Side-chain edits in a minibinder against a bacterial TIR domain

The target was a TIR domain-containing protein from the Terrabacteria group, possibly a single domain of it: MARRVFFSFHYQLDASRVQQIKNMGIVEGQRIVNSNEWETVKRQGDAAIQRWIDDAMKYTSCTIVLVGPQTADRKWVQYEIQHSFDKKRPIFGIYIDQLHDLRGRTTVRGKNPFSRWTIGEGANLKRLDTIIPGYDPNTSWQTPYKVILTNLEDWIEDAVRRGGVYHV

The starting design was an 81-residue minibinder: QKKYSKEEAVKIIIELLQKIIKSKSDDEYNKYFFKLMDVLDEANLQYFFNKIFDYWKENGEDFNSGYFSDDDLSKLLFEYE

The predicted pose of the binder on its target:
């Protein structure tokens, strides 16, 4: 049985790259809603969007932030990070900027989506991006697709083992 | 939620891929990309999306130039049904 995961990503910019990862068959991610469904949720307002996110996350083992050029700037990506943190849900990131879209294009490296957060107090204050990995699949010896395919299960199991330890 | 025969879906998918490859803007790309995703969902062929990229990488110049055959995509599509 594939683990259930929640994919956090920029819908308009990165959906084709995210769909590649979803379709590897290693994990069961939430269905990427079609354009009509998404417009319906958006018209109902922020509370409806939050409920959709909460429901989609409810029975997942972890949250995977798939980082493109504008992912860190998305309000709903930041909500999904905060919600995962508040629910003590395992979380990690993967940079997807070097996956090809259907025109064979790559894109620019985005900001680390965890860098705006800190946890702890005083001398124990830590930035969240020092605790939660953002995996970079861009290597000189394999394609980013192959690196993700080969490592995704292990990255998830590592996140599950970490659990919500960064939340304390 | 299967709406199309596999043969119908292959023809529509090829048409949309051609429009995506020849798109002139990000808006045009996204229009046809999400329409492609709708067709794949309606035909229950979501797994085929990564096969498109695998075919593209193996047939790069032909696929990336917008040249591919109905037979190539049809064979790929039906082998994974």
């Amino acid at each position: 049985m594939a683990r259930r995961v929640f994919f956090s990503f920029h819908y308009q910019l990165d959906a084709s790259r995210v769909q590649q990862i979803k379709n590897m068959g290693i994990v069961e991610g939430q269905r990427i809603v079609n354009s009509n469904e998404w417009e319906t949720v958006k018209r109902q307002g922020d509370a409806a969007i939050q409920r959709w996110i909460d429901d989609a996350m409810k029975y997942t083992s972890c949250t995977i932030v798939l980082v493109g050029p504008q992912t860190a700037d998305r309000k709903w990506v930041q909500y999904e990070i905060q919600h995962s943190f508040d629910k003590k849900r395992p979380i990690f990131g993967i940079y997807i900027d070097q996956l090809h879209d259907l025109r064979g294009r790559t894109t620019v490296r985005g900001k680390n989506p965890f860098s705006r957060w800190t946890i702890g107090e005083g001398a124990n204050l830590k930035r969240l991006d020092t605790i939660i990995p953002g995996y970079d699949p861009n290597t000189s010896w394999q394609t980013p697709y192959k690196v993700i395919l080969t490592n995704l299960e292990d990255w998830i199991e590592d996140a599950v083992r970490r659990g919500g330890v960064y939340h304390v | 939620q299967k709406k199309y025969s596999k043969e119908e879906a292959v023809k529509i998918i090829i048409e949309l891929l051609q429009k995506i490859i020849k798109s002139k803007s990000d808006d045009e790309y996204n229009k046809y990309f999400f329409k492609l995703m709708d067709v794949l969902d309606e035909a229950n062929l979501q797994y085929f999306f990564n096969k498109i990229f695998d075919y593209w990488k193996e047939n790069g110049e032909d696929f990336n130039s917008g040249y591919f055959s109905d037979d190539d995509l049809s064979k790929l599509l039906f082998e994974y049904e």

The site combined a largely helical stretch of the target, from Tyr11 to Asn23, with a loop running from His100 to Arg105. Target Asn34 and Tyr145 flanked it. The binder met this surface mainly through its second and third helices. All structures and binding outcomes were computational estimates, and none was measured. Every edit was to the binder, and each trial began from the running best, initially the starting design.

In the first trial, the predicted affinity of the Phe49→Ser + Lys57→Leu variant was roughly maintained. Phe49, in helix 3, had rested against target Gln19, Gln20 and Leu102, whereas serine hydrogen-bonded to target Asn23. Leu57 reached target Tyr145, but binder Asn50 lost its hydrogen bonds. Gains and losses may have cancelled, and neither edit was kept.

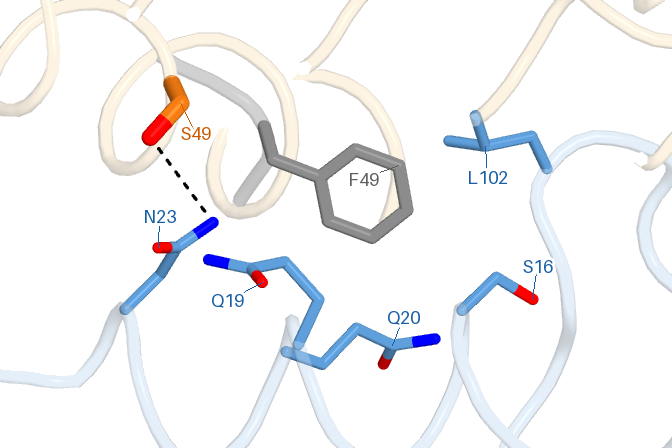
Phe49→Ser near target Gln19, Gln20, Asn23 and Leu102, with the old side chain gray, the new one orange and target residues blue. Each close-up shows one of several predicted models, with close polar atoms joined by dashes; the text goes by what most predictions agree on, which may be fewer bonds.

Under Phe33→Val + Phe34→Tyr + Asn50→Gln, the modelled interaction was strongly disfavoured. The two helix 2 phenylalanines had together covered target Tyr11, Ala15, Ser16 and Leu102, while Asn50 had hydrogen-bonded to target Gln20 and Tyr145. The discarded variant could not be placed reliably, so no single lost contact could be blamed.

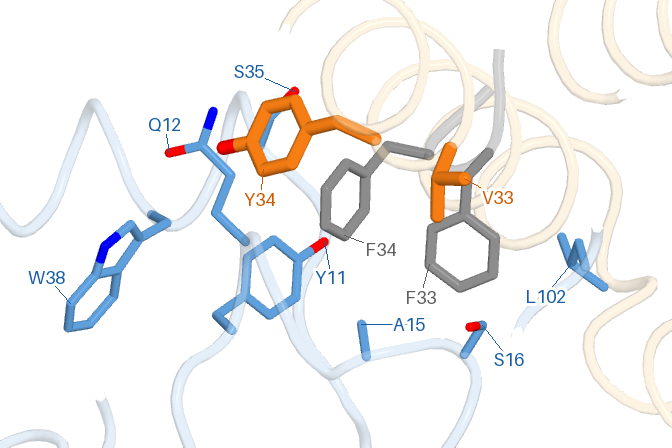
Phe33→Val + Phe34→Tyr near target Tyr11, Ala15, Ser16 and Leu102.

Making Met37→Ser + Phe49→Thr left predicted binding essentially untouched. Ser37 in helix 2 hydrogen-bonded to target Gln19, against which methionine had packed, and Thr49 bonded to target Asn23. Small hydroxyl side chains seemed able to trade packing for polar contacts with these amides, without net benefit. The starting design stayed.

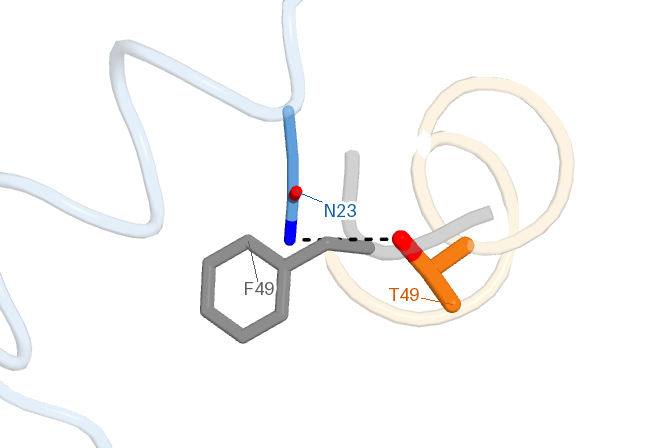
Phe49→Thr beside target Asn23, with the old binder superimposed on the new pose.

The target was predicted to associate far less readily with the Tyr29→Arg + Asn30→Gly variant, which was dropped. Tyr29 had lain along target Asp101, Leu102 and Arg103, and both original residues had hydrogen-bonded to the target backbone. No dependable pose emerged. A positive charge near target Arg103 may have been unwelcome, and glycine may have loosened helix 2.

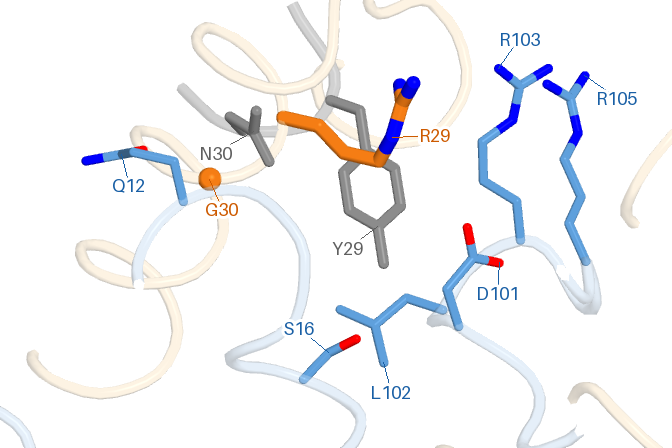
Tyr29→Arg + Asn30→Gly near target Gln12, Asp101, Leu102 and Arg103.

Following Ile21→Asp + Phe53→Asn, computed binding was reduced, and the pair was set aside. Ile21 in helix 1 had bonded to target Arg103 through its backbone, while the Phe53 ring in helix 3 had spanned target Gln20, His100, Asp101 and Leu102. Asparagine probably could not fill that space, although the new arrangement was uncertain.

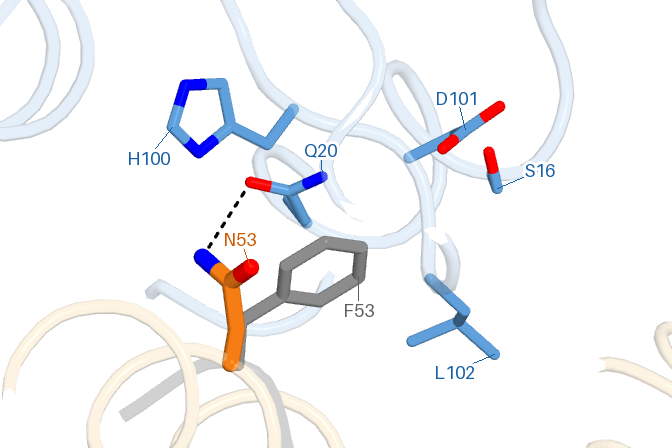
Phe53→Asn near target Gln20, His100, Asp101 and Leu102.

With Ser23→Gly + Leu36→Glu + Phe63→Tyr installed, the design was predicted to be a much inferior binder and was not retained. The backbone of loop residue Ser23 had bonded to target Arg103, and binder Leu36 and Phe63 had only grazed target Leu102. A charge near that leucine could have been costly, but there was no trustworthy complex to confirm this.

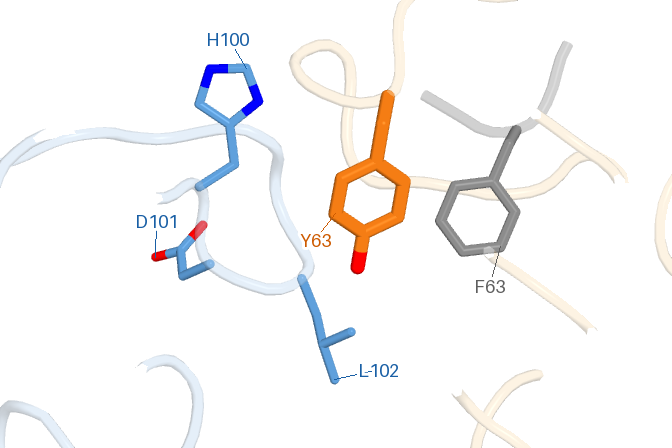
Phe63→Tyr near target His100, Asp101 and Leu102, with the variant overlaid on the earlier pose.

The expected affinity of the Phe33→Gln + Phe53→Asn variant decreased. Both rings had touched target Leu102, and polar amides would presumably cover a leucine less well. The variant's placement was unresolved, and the running best stood.

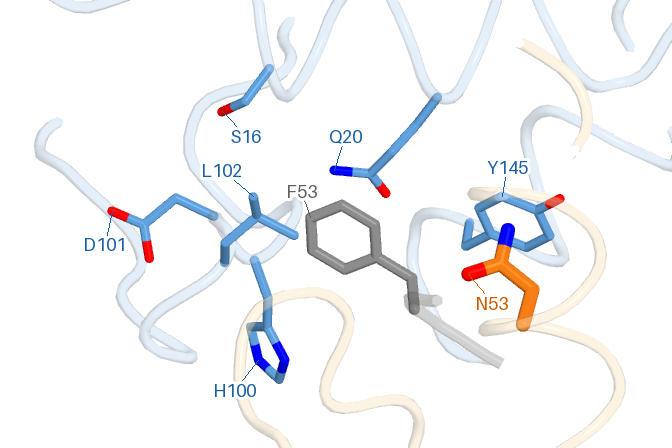
Phe53→Asn near target Gln20, His100 and Leu102, with the variant overlaid on the earlier pose.

Under Ile20→Arg + Phe33→His + Phe49→Val, interaction was predicted to be heavily disfavoured. All three original side chains, each from a different helix, had converged on target Leu102. The rejected variant had no reliable pose, but disruption of this shared hydrophobic surface was a plausible cause.

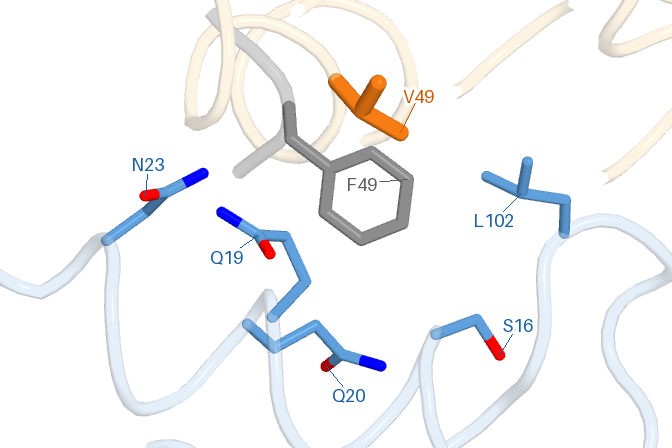
Phe49→Val near target Gln19, Gln20 and Leu102, with the variant overlaid on the earlier pose.

Introducing Asp26→Leu + Phe33→Glu + Phe49→His left modelled binding about where it was. Position 26 exchanged a salt bridge with target Arg105 for packing against target Leu13. Glu33 still touched target Leu102 and hydrogen-bonded to target Ser16, His49 leaned on target Gln19, and binder Ile52 joined the packing around the loop leucine. A ring at position 33 was thus dispensable in this combination, though the edits were not adopted.

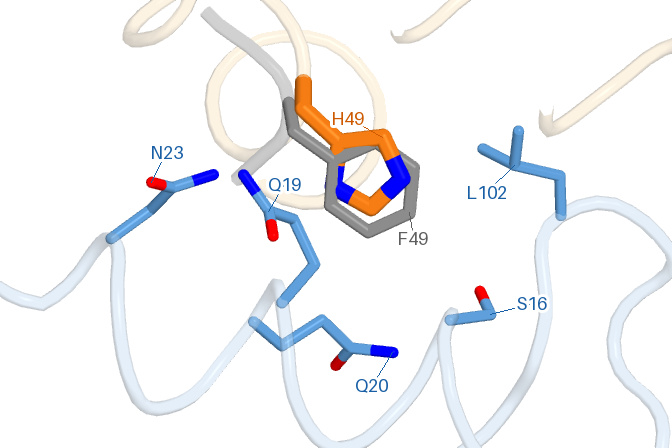
Phe49→His near target Gln19, Gln20 and Leu102.

The Phe33→Arg + Asp54→Phe variant was expected to associate much less readily than the running best and was discarded. Asp54 had made no lasting target contact, whereas Phe33 had sat against target Ala15, Ser16 and Leu102. A long cationic side chain may have fitted poorly there, but without a credible pose the two edits could not be separated.

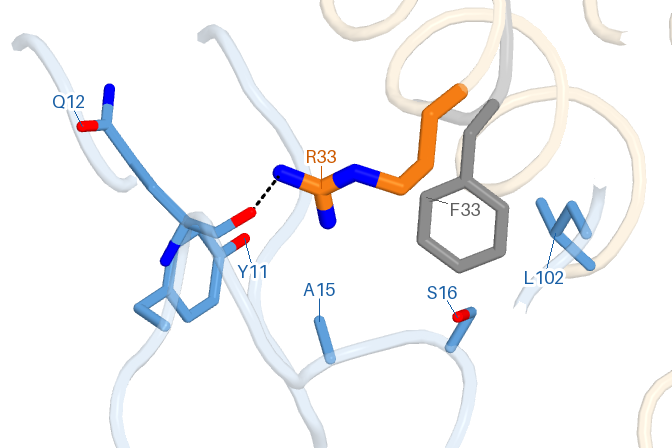
Phe33→Arg near target Ala15, Ser16 and Leu102.

Following Phe49→Tyr + Phe68→Leu, predicted binding was greatly enhanced. Tyr49 preserved the ring's packing against target Gln19, Gln20 and Leu102 and added a hydrogen bond to the backbone of target Ser16. The smaller hydroxyl residues tried here had gained a bond only by surrendering packing, so having both plausibly helped. The gain came despite loss of the salt bridge from binder Asp26. Loop position 68 had no stable target contact before or after, although an indirect contribution remained possible. This variant became the running best.

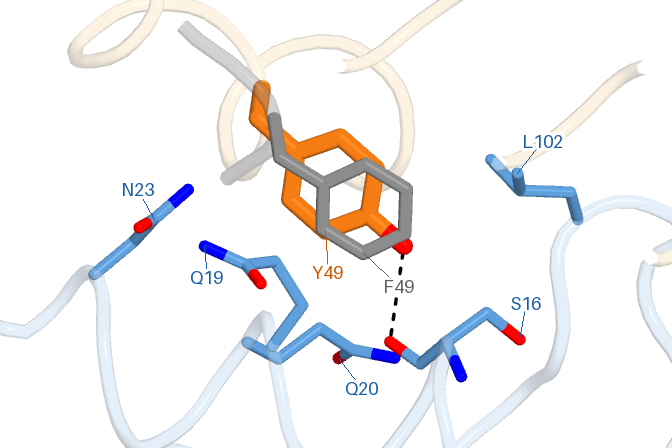
Phe49→Tyr near target Ser16, Gln19, Gln20 and Leu102.

With Lys57→Gln + Gly66→Ala added, the design was modelled as a far poorer binder and was not kept. Gln57 gained contact with target Tyr145, while loop residue Ala66 stayed off the interface. Binder Tyr49 lost its bond to target Ser16 and its packing against target Gln20, which may have explained the decline, though which edit disturbed it was unclear.

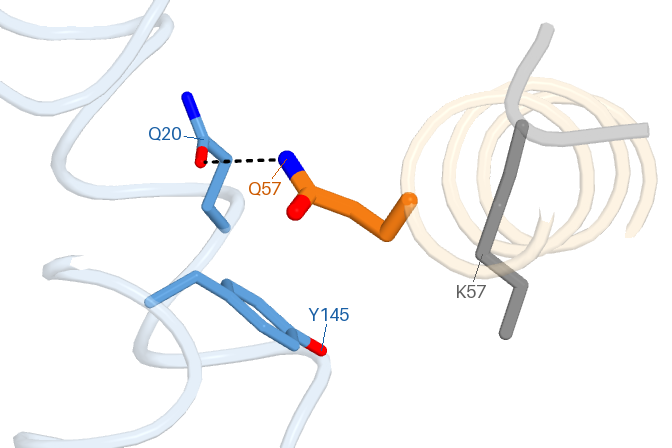
Lys57→Gln near target Gln20 and Tyr145, with the old binder superimposed on the new pose.

The computed affinity of the Ile21→Gln + Leu36→Phe + Met37→Phe variant fell sharply. Gln21 only brushed target Arg103, while Phe36 met target Leu102 and Phe37 met target Gln19 and Ile32. However, binder Phe34 lost target Ile32 and Asn34, suggesting that extra bulk on helix 2 displaced existing packing. The edits were dropped.

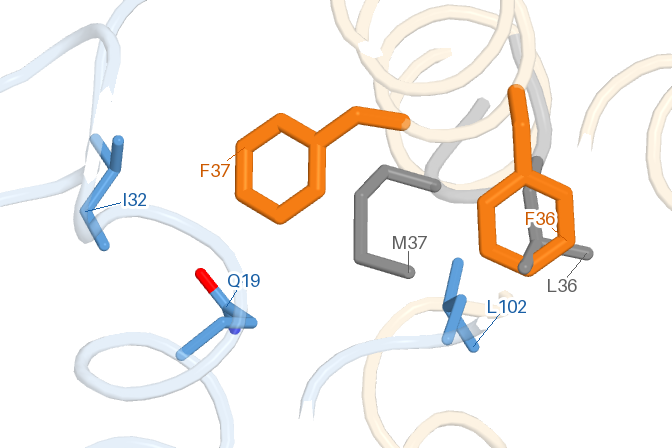
Leu36→Phe + Met37→Phe near target Gln19, Ile32 and Leu102.

Under Met37→Phe + Asp41→Gln, the predicted interaction was strongly disfavoured. Position 37 left target Gln19 for target Ile32, whose backbone also bonded to Gln41. The binder shifted, losing the hydrogen bonds from Tyr29 to target Ser16 and from Asn30 to target Gln12. This rejection again cast suspicion on Phe37, although it was never tested alone.

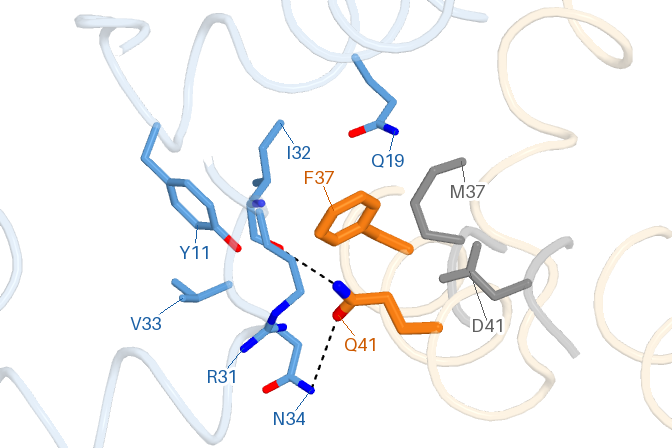
Met37→Phe + Asp41→Gln near target Gln19, Ile32 and Asn34.

Making Ile21→Gln + Lys57→Gln + Tyr67→Gln left expected binding largely unchanged. Gln21 hydrogen-bonded to target Leu102 and Arg103, Gln57 skimmed the target, and loop residue Gln67 made no persistent contact. The extra bonds brought no evident advantage, so the running best remained. Gln57 was nonetheless tolerated in this company.

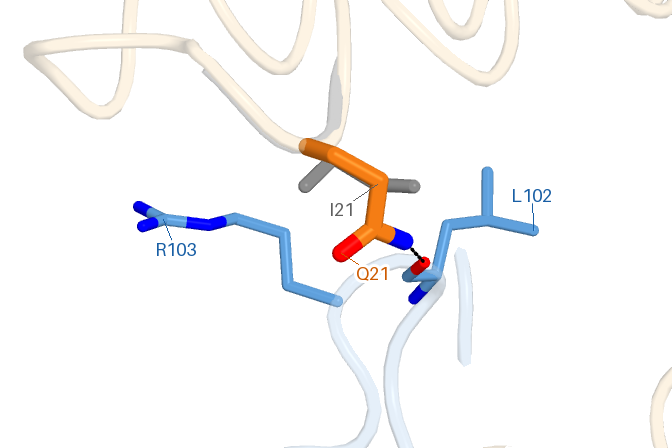
Ile21→Gln beside target Leu102 and Arg103.

The target was predicted to associate more readily with the Trp56→Gln + Lys57→Gln + Tyr67→Gln variant. Trp56 in helix 3 had pressed against target Leu102. Gln56 instead hydrogen-bonded to target His100 and the backbone of target Asp101, and lay against target Gly104. An amide, which both donates and accepts hydrogen bonds, appeared well matched to this loop. The other two edits made no regular contact and had featured in the preceding neutral trial, pointing to Gln56 without isolating it. All three were carried forward.

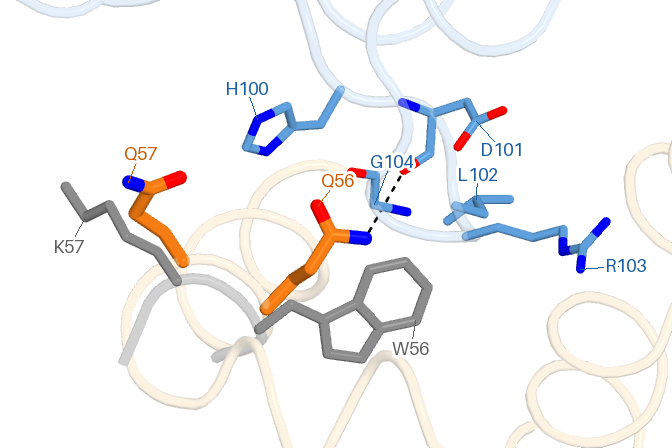
Trp56→Gln + Lys57→Gln near target His100, Asp101, Leu102 and Gly104.

Following Asn30→His + Phe34→Val + Ile52→Tyr, modelled binding was virtually unaltered. His30 kept the bond to the backbone of target Gln12 and added packing there and on target Tyr11, while Tyr52 bonded to the backbone of target Leu102. Val34 retained target Val33 but lost target Tyr11, Ile32 and Asn34, perhaps offsetting those gains. The edits were not taken up.

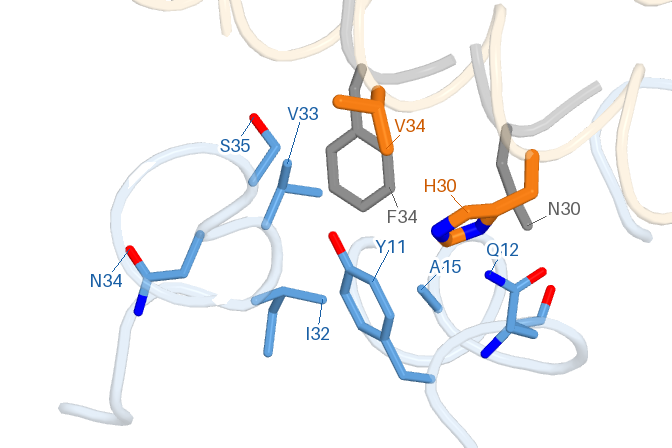
Asn30→His + Phe34→Val near target Tyr11, Gln12 and Val33.

With Ile21→Leu + Gln57→Glu + Phe63→Val installed, the design was predicted to be an inferior binder and was set aside. Leu21 kept the backbone bond to target Arg103, Glu57 reached target Thr143, and position 63 in helix 4 lost its faint contact with target Leu102. Binder Gln56 let go of target Asp101 and Gly104, a possible reason for the decline.

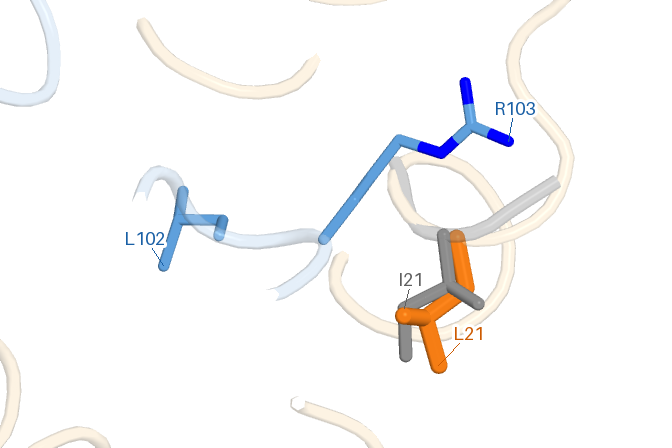
Ile21→Leu beside target Leu102 and Arg103.

The best design overall carried Phe49→Tyr + Trp56→Gln + Lys57→Gln + Tyr67→Gln + Phe68→Leu, had a confidently modelled interface, and was predicted to bind far better than the start: QKKYSKEEAVKIIIELLQKIIKSKSDDEYNKYFFKLMDVLDEANLQYFYNKIFDYQQENGEDFNSGQLSDDDLSKLLFEYE

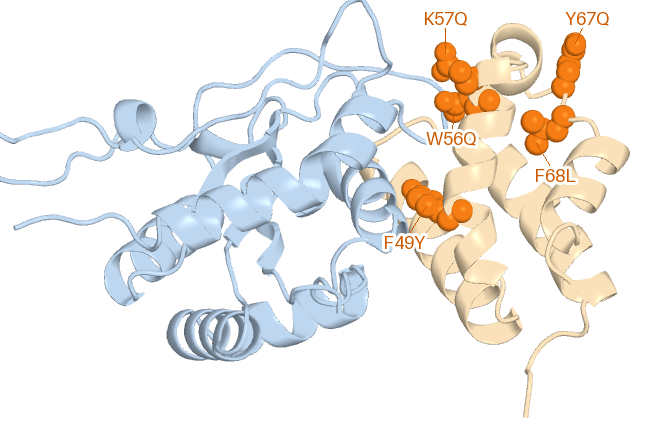
The whole final complex, with the target pale blue, the binder pale orange and side chains that differ from the start as orange spheres.

Taken together, the predictions favoured a hydrophobic surround for target Leu102, supplied by binder Ile20, Tyr29, Tyr49 and Phe53, with hydrogen bonds to the target backbone alongside. The preferred design had tyrosine at 49, combining packing with a bond to target Ser16, and glutamine at 56, engaging the target loop at His100 and Asp101. On helix 2, Phe33, Phe34 and the flexible Met37 provided further packing, while the amides of binder Asn30 and Asn50 bonded to the backbone at target Gln12 and Gln20.

Because edits always came in groups, the cautions were tentative. The predictions disfavoured variants with arginine at binder position 20, 29 or 33, asparagine at 53, glutamate at 36, or phenylalanine at 36 or 37. The salt bridge to target Arg105 seemed a low priority, since it returned in several much poorer variants. New contacts did not pay in the models when they came at the expense of the hydrogen bonds from binder Tyr49 or Gln56.